# Fitting a minibinder to a phosphohydrolase

Our starting design is an 87-residue helical minibinder that sits against a largely hydrophobic, helical patch of a putative metal dependent phosphohydrolase from Gammaproteobacteria. All structures and binding effects here are computed, not measured in a lab.

Target: MERIAAHPGNPIGNIVELWEEQEIGVTKEAKLLKVIDRLLPFLHNMTSEGQAWRDNGIHKAQVLNMHQFIEKESPEIFSWFVIQLEYAVEQGWLKA

Starting design: MSARERLIRKLALAYRIVAGRDDDGVEFFREIFDEGEREGADPGKTFARAFLAFMARVERERDIRGPPRRLTPEEERRLREAYRRIA

Folding the sequences together gives this model.
Amino acid sequence: MERIAAHPGNPIGNIVELWEEQEIGVTKEAKLLKVIDRLLPFLHNMTSEGQAWRDNGIHKAQVLNMHQFIEKESPEIFSWFVIQLEYAVEQGWLKA
Amino acid sequence: MSARERLIRKLALAYRIVAGRDDDGVEFFREIFDEGEREGADPGKTFARAFLAFMARVERERDIRGPPRRLTPEEERRLREAYRRIA
């Protein structure tokens, strides 16, 4: 049937193989890039007295839930984050 | 661009956005990643060290120079666009 399409030079096979190699070879780095991407809005709120959090009535649990994945990627950063989160609640920027 | 270089440049841009400073910080972060590589450190631990050094630097600059200046909307758009382009 379509045995030639599955033989050497199959562009569909090459695309899938390249995609898989990219995901395997950069999985940890891709997760760390997501950590930075997620922490930037958090840092922006921490340096603006929680402006967006206050405007939208955001609770501590909502922010914790959005950042929970960081614990597996970097326990060190997550420990720091929890301390910041408690500080934000103390300041009234986040609802408890 | 390598994933390591992406991490370095994102950290540097995040620092400029958060600290409101024109210091790009690339060489500061690159040195931390270079040292981690020489030591054979886990990439996650190297990243944590770089990020926490970033936060310590922000706090130190605030203690010395006061709170960061507020970015203009144009400056913020430019820096955030540069950040998104690293993805």

Binder helix 1 runs along the target from E29 to L43, helix 3 reaches across to target I77 and W80, and helix 4 hydrogen-bonds to target D37 and H44. Each mutant is built on and compared with the reference, the best design so far. Residues belong to the binder unless marked as the target's.

## 1. L7F, L52A, E61D

Problem: L7 touches target L32 and L33, L52 touches target W80, and E61 has no steady partner. Do these mutations affect binding at all?

Solution: Yes, they are predicted to weaken it greatly. F7 adds target I36, but A52 leaves target W80 and K45 loses its salt bridge to target E76. The losses may outweigh the gain.

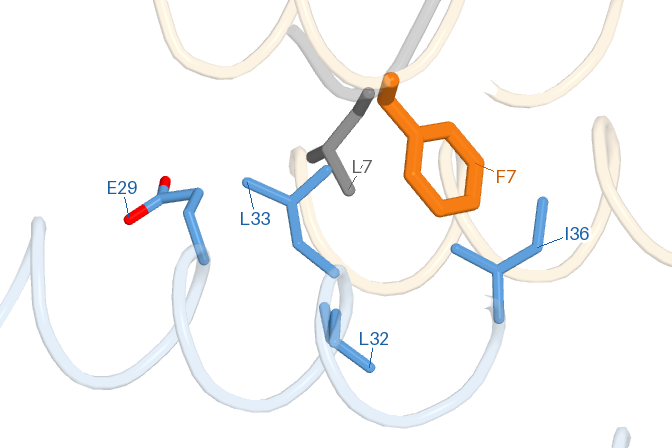
L7F near target L32, L33 and I36, with the old side chain gray, the new one orange and target residues blue. Here and below, any dashes link polar atoms that lie close in one sampled model; the discussion ignores those that don't recur across predictions.

## 2. G44H, R62N, R80S

Problem: G44 grazes target K28 and L32, R62 grazes target T47, and R80 hydrogen-bonds to target H44. Would these mutations make a poorer binder?

Solution: Yes, a far poorer one in the model. Residues 62 and 80 lose contact, while the new histidine presses on target K28 and L32. Its bulk may explain why the binder shifts.

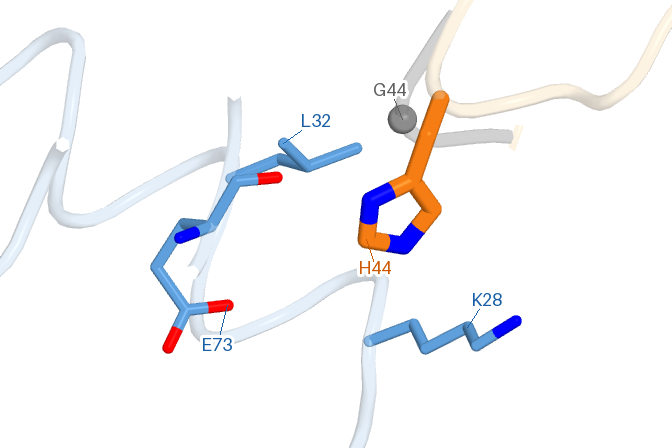
G44H beside target K28, L32 and E73.

## 3. A14I, G44I, Y83I

Problem: A14 and G44 only brush the target, while Y83 hydrogen-bonds to target D37 and touches target L40. Does this trio affect binding?

Solution: It seems to: predicted binding weakens sharply. No reliable pose emerges, so contacts cannot say why.

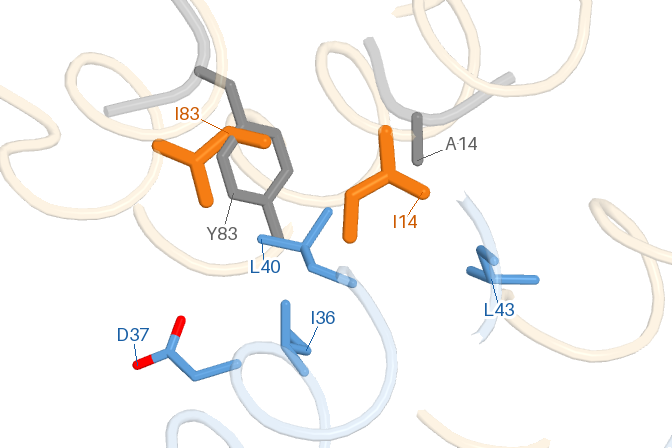
Y83I and A14I with target I36, D37 and L40.

## 4. K10I, L52K, M55K

Problem: K10 forms a salt bridge with target D37, while L52 and M55 cover target W80. Do these swaps do anything to binding?

Solution: Yes, computed binding is much weaker, and the binder's placement is uncertain. Removing a charge pair while putting lysines on a hydrophobic surface is plausibly costly.

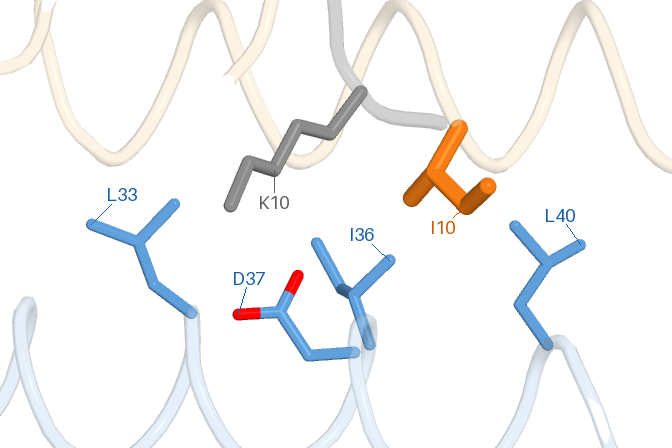
K10I laid onto the reference's pose, near target L33, I36 and D37.

## 5. L11F, I17L, F47H

Problem: L11 meets target I36, I17 meets target L40, and F47 nestles among target L32, V35, I36 and I77. Suppose all three change. Would binding suffer?

Solution: Yes, severely, the prediction says. There is no dependable pose, though polar histidine may suit that greasy site poorly.

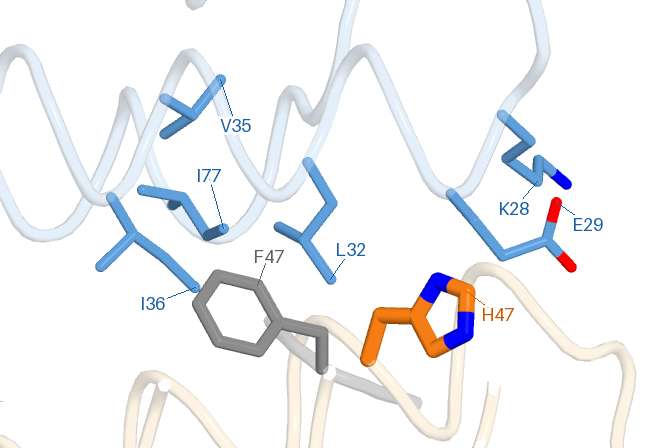
F47H with target L32, V35, I36 and I77.

## 6. A3K, L7D, V18L

Problem: A3 rests on target E29, L7 on target L32 and L33, and V18 on target L43. Does changing them affect binding?

Solution: Apparently so: modelled binding falls steeply. The pose is unresolved, but aspartate's charge beside the target's leucines is a reasonable suspect.

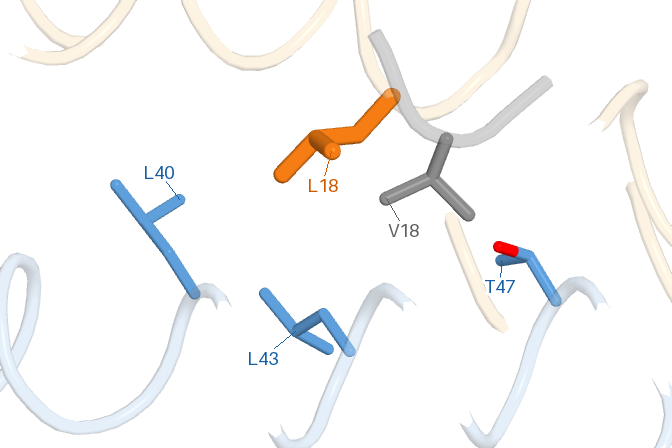
V18L near target L40, L43 and T47.

## 7. A14N, E76D, R80N

Problem: A14 skims target L40, while E76 skims target H44, R80's hydrogen-bond partner. Do these mutations matter?

Solution: Yes, they weaken predicted binding. N14 meets target I36 and L40, N80 loses the hydrogen bond, and the binder moves, perhaps into a poorer fit.

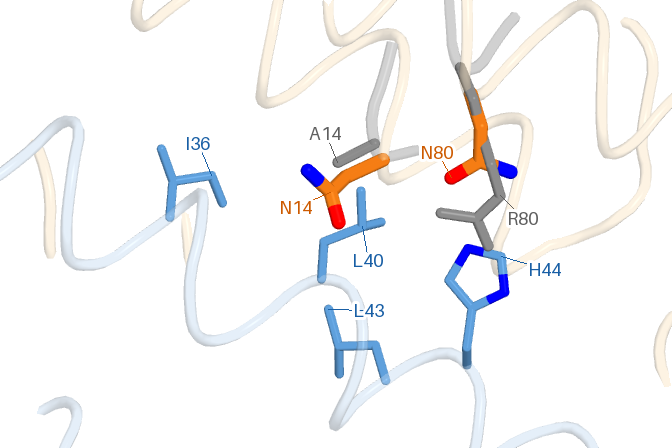
A14N and R80N with target I36, L40 and H44.

## 8. P43L, M55G, E76R

Problem: P43 brushes target L32, M55 covers target L43 and W80, and E76 brushes target H44. Would this mutant be a poorer binder?

Solution: Yes, it is predicted to be much poorer. The pose changes, binder L43 engages target E29 and L32, and G55 and R76 lose contact. Flexible glycine may also loosen helix 3.

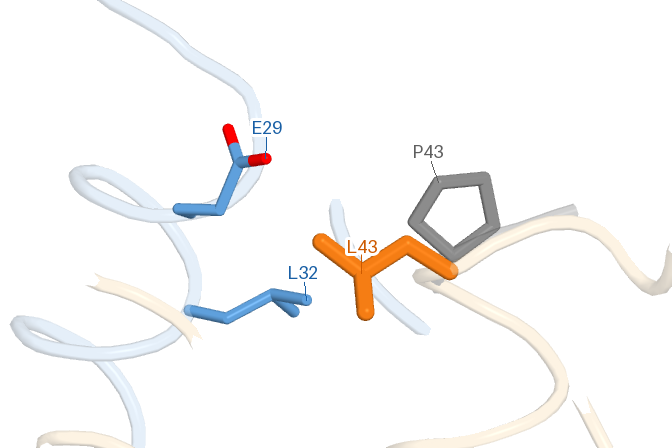
P43L beside target E29 and L32.

## 9. A14Q, I17L, F47L

Problem: A14 grazes target L40, I17 leans on it, and F47 contacts target L32, V35, I36 and I77. Do these mutations affect binding?

Solution: They seem to: predicted binding improves, and this becomes the reference. Q14 hydrogen-bonds to the backbone of target I36 and joins L17 on target L40. L47 keeps phenylalanine's partners except target V35. Glutamine's reach may help, though no mutation is isolated.

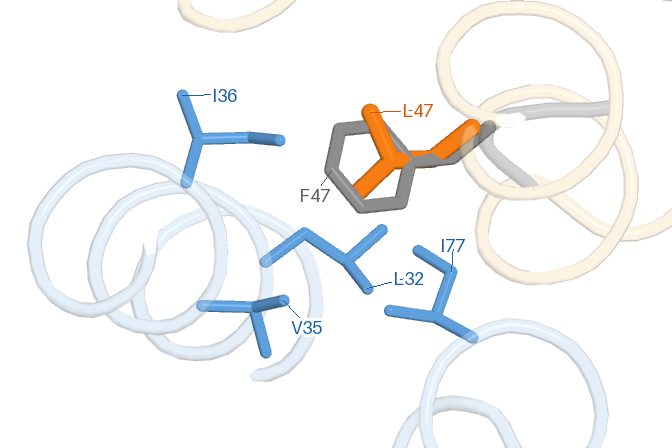
F47L among target L32, V35, I36 and I77.

## 10. Q14I, G44I, F51W

Problem: Q14 bonds to the target backbone, G44 skims target L32, E73 and S74, and F51 sits among target L39, L43, I77 and W80. Do these replacements change anything?

Solution: Yes, computed binding weakens. I44 firms up glycine's contacts and W51 keeps the same neighbors, but the backbone bond goes and L17 leaves target L40. Those losses may matter more than added bulk.

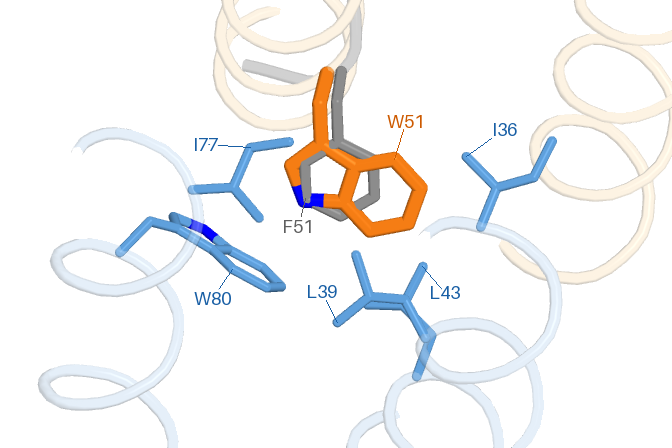
F51W among target L39, L43, I77 and W80.

## 11. A3V, F51I, L52Y

Problem: A3 touches target E29, F51 spans target L39, L43, I77 and W80, and L52 meets target E76 and W80. With these mutations, would binding be poorer?

Solution: Yes, according to the model. Y52 bonds to the backbone of target E76, but I51 trades target L39 and L43 for I36. L17 and Y83 both leave target L40, possibly offsetting the gains.

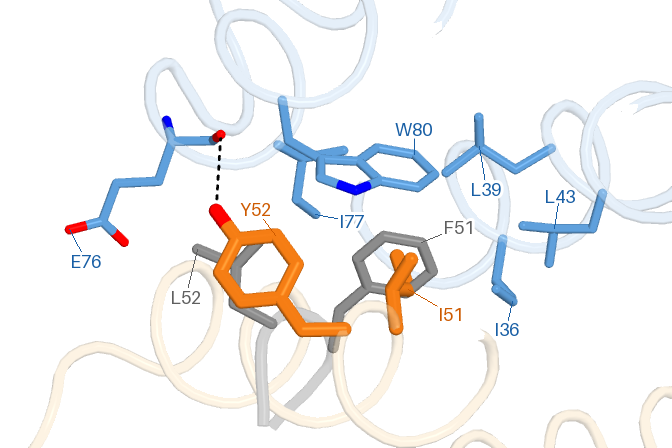
F51I and L52Y with target I36, E76, I77 and W80.

## 12. Q14M, G44E, K45Y

Problem: Q14 bonds to target I36, G44 skims target L32, E73 and S74, and K45 here only grazes target E76. Does this set affect binding?

Solution: It appears to: predicted binding declines. M14 contacts target I36, L39 and L40, E44 meets target L32, and Y45 stays marginal. Methionine cannot replace glutamine's hydrogen bond, which may contribute.

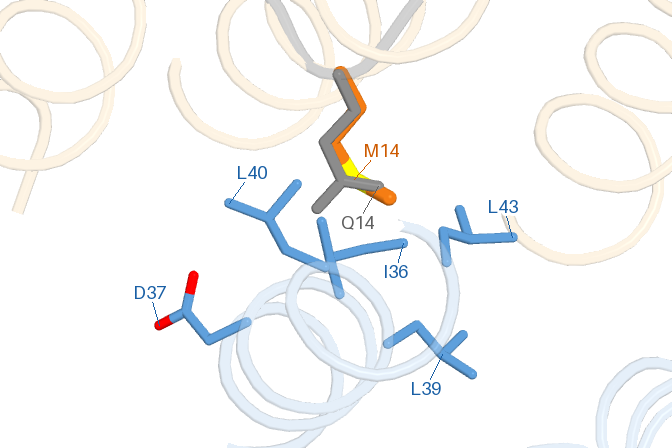
Q14M near target I36, L39 and L40.

## 13. L7F, Q14F, L47F

Problem: L7 touches target L32 and L33, Q14 target I36 and L40, and L47 target L32, I36 and I77. Does phenylalanine at all three do anything?

Solution: Yes, it greatly weakens modelled binding. F7 trades target L32 for I36, F14 reaches target L43 but lacks the backbone bond, and F47 keeps only target L32. The rings may crowd the interface.

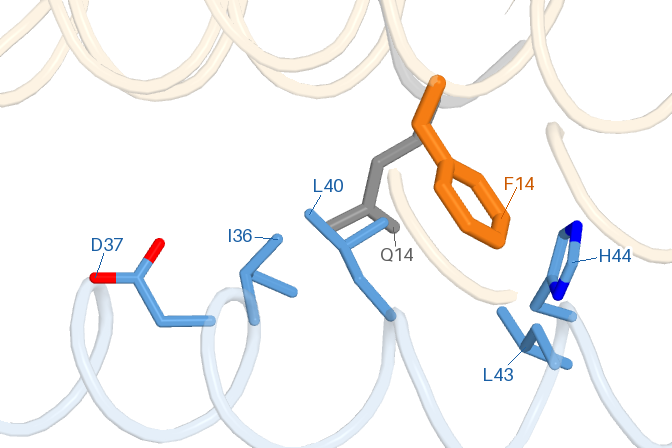
Q14F near target I36, L40 and L43.

## 14. P43L, V58L, R80L

Problem: P43 brushes target L32, V58 has no steady partner, and R80 bonds to target H44. Suppose each becomes leucine. Is the binder poorer?

Solution: No, it is predicted to be better, and becomes the reference. Binder L43 settles on target L32 as L7 leaves it, L58 stays clear, and L80 grazes target L40. Binder E76 now bonds to target H44. That handover and leucine's fuller packing may both help.

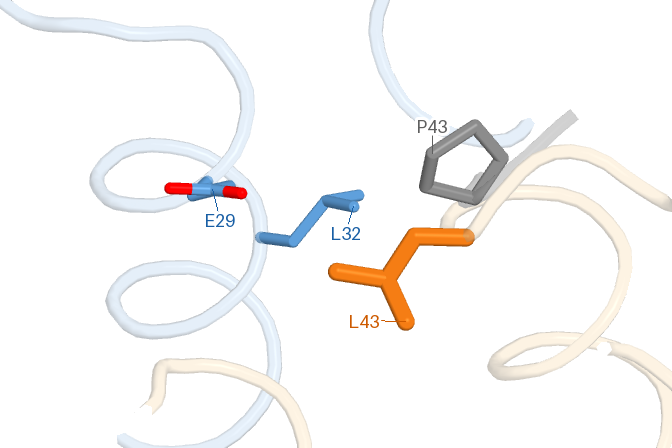
P43L beside target E29 and L32.

## 15. L7P, E76S, Y83S

Problem: L7 rests on target L33, while E76 and Y83 hydrogen-bond to target H44 and D37, respectively. Do these mutations influence binding?

Solution: They seem to: computed binding drops sharply. Neither serine keeps its hydrogen bond. P7 still touches target L33, but proline may distort helix 1.

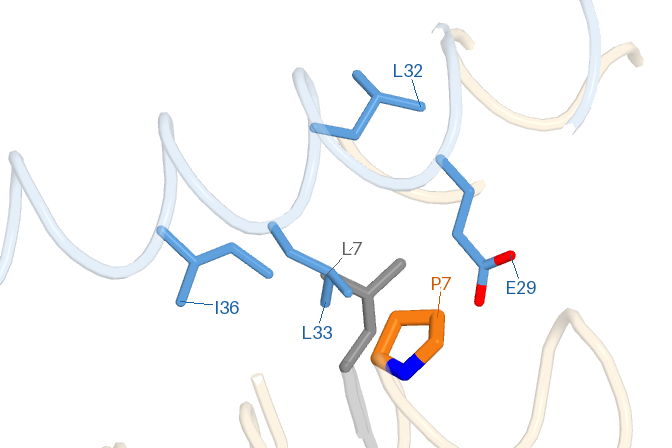
L7P near target L32, L33 and I36.

## 16. A3L, L52I, E81D

Problem: A3 meets target E29, L52 meets target W80, and E81 makes no lasting contact. Do these swaps alter binding at all?

Solution: Yes, they are expected to weaken it. L3 gains target L33 and I52 keeps target W80, but binder L7, L43 and L47 lose target L33, L32 and I36, respectively. The cost may lie in that disturbed packing.

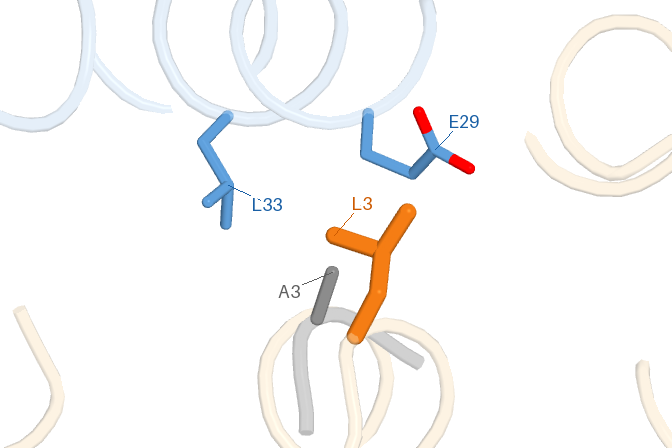
A3L beside target E29 and L33.

## 17. F51V, M55S, Y83I

Problem: F51 and M55 both contact target L43 and W80, and Y83 bonds to target D37. Would these replacements make a poorer binder?

Solution: No, it is predicted to be about as good, and the reference stays. V51 keeps target L39, I77 and W80, while I83 merely grazes target L40. A new hydrogen bond from S55 to target W80 may offset the lost contacts.

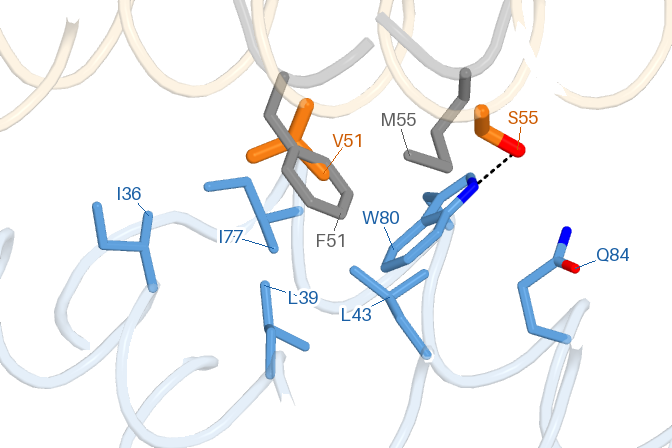
F51V and M55S with target L39, L43, I77 and W80.

## 18. L43I, Y83W, R84Q

Problem: Binder L43 touches target L32, Y83 engages target D37 and L40, and R84 has no steady partner. Does changing them affect binding?

Solution: It seems to: predicted binding is far weaker. W83 keeps tyrosine's contacts and adds target I36, Q84 stays clear, and I43 only skims the target. Isoleucine's branching may fit poorly, but the contacts hardly explain so large a drop.

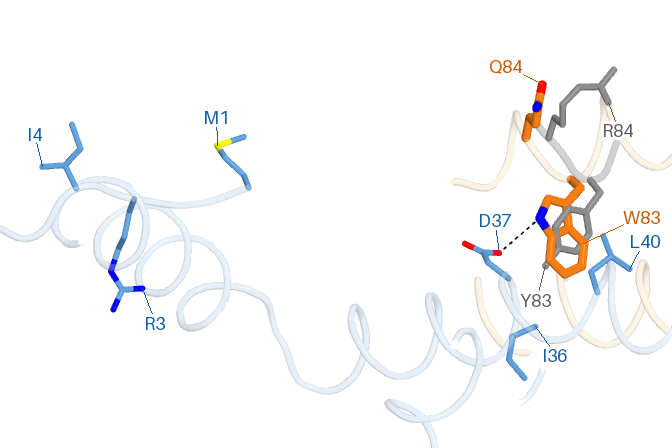
Y83W and R84Q with target I36, D37 and L40.

## 19. K10L, V18T, F51M

Problem: K10 pairs with target D37, V18 touches target L43, and F51 spans target L39, L43, I77 and W80. Do these mutations do anything to binding?

Solution: Yes, modelled binding weakens greatly. L10 moves to target I36, T18 moves to target T47, and M51 holds only target L43. Losing both the salt bridge and broad hydrophobic packing probably hurts.

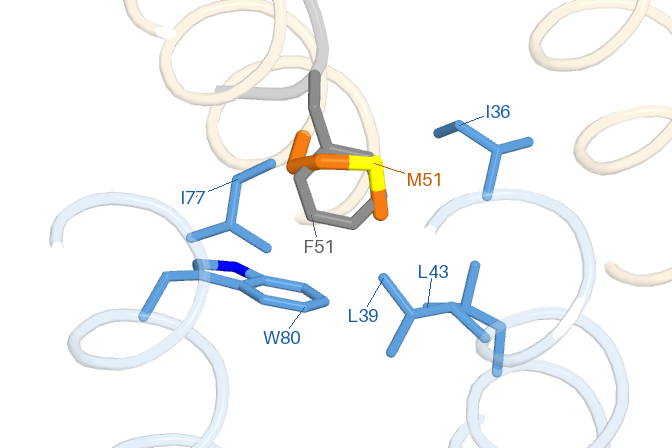
F51M among target L39, L43, I77 and W80.

## What this target wants

The best design is mutant 14, which carries A14Q, I17L, P43L, F47L, V58L and R80L. It has a confidently modelled interface and is predicted to bind far better than the start.

Final design: MSARERLIRKLALQYRLVAGRDDDGVEFFREIFDEGEREGADLGKTLARAFLAFMARLERERDIRGPPRRLTPEEERRLLEAYRRIA

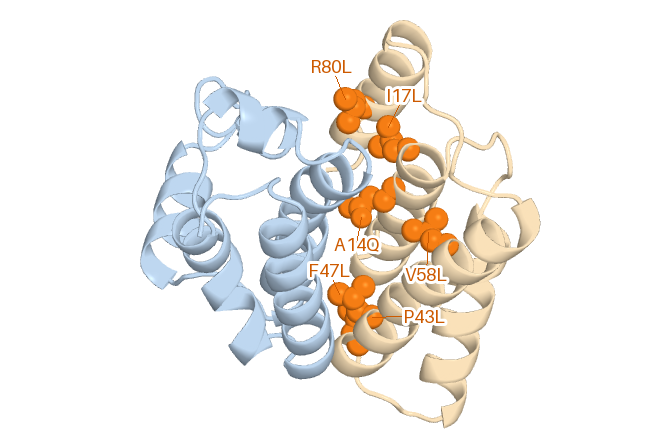
The final complex, with the target pale blue, the binder pale orange and side chains that differ from the start as orange spheres.

The predictions favor a hydrophobic face of mostly medium-sized side chains: leucines at 7, 11, 43 and 47 over target L32, L33 and I36, with L17 and V18 on target L40 and L43. F51, L52, F54 and M55 cover the patch around target L43 and W80.

They also favor well-placed polar partners: K10 for target D37, Q14 for the backbone of target I36, K45 for target E76, and binder E76 for target H44. Y83 bonds to target D37 too, although it can be replaced along with F51 and M55 in one neutral combination.

Because mutations come in groups, individual blame is uncertain. Still, the predictions argue against replacing L7, K10 or L52, enlarging G44, or exchanging Q14 for a purely hydrophobic side chain.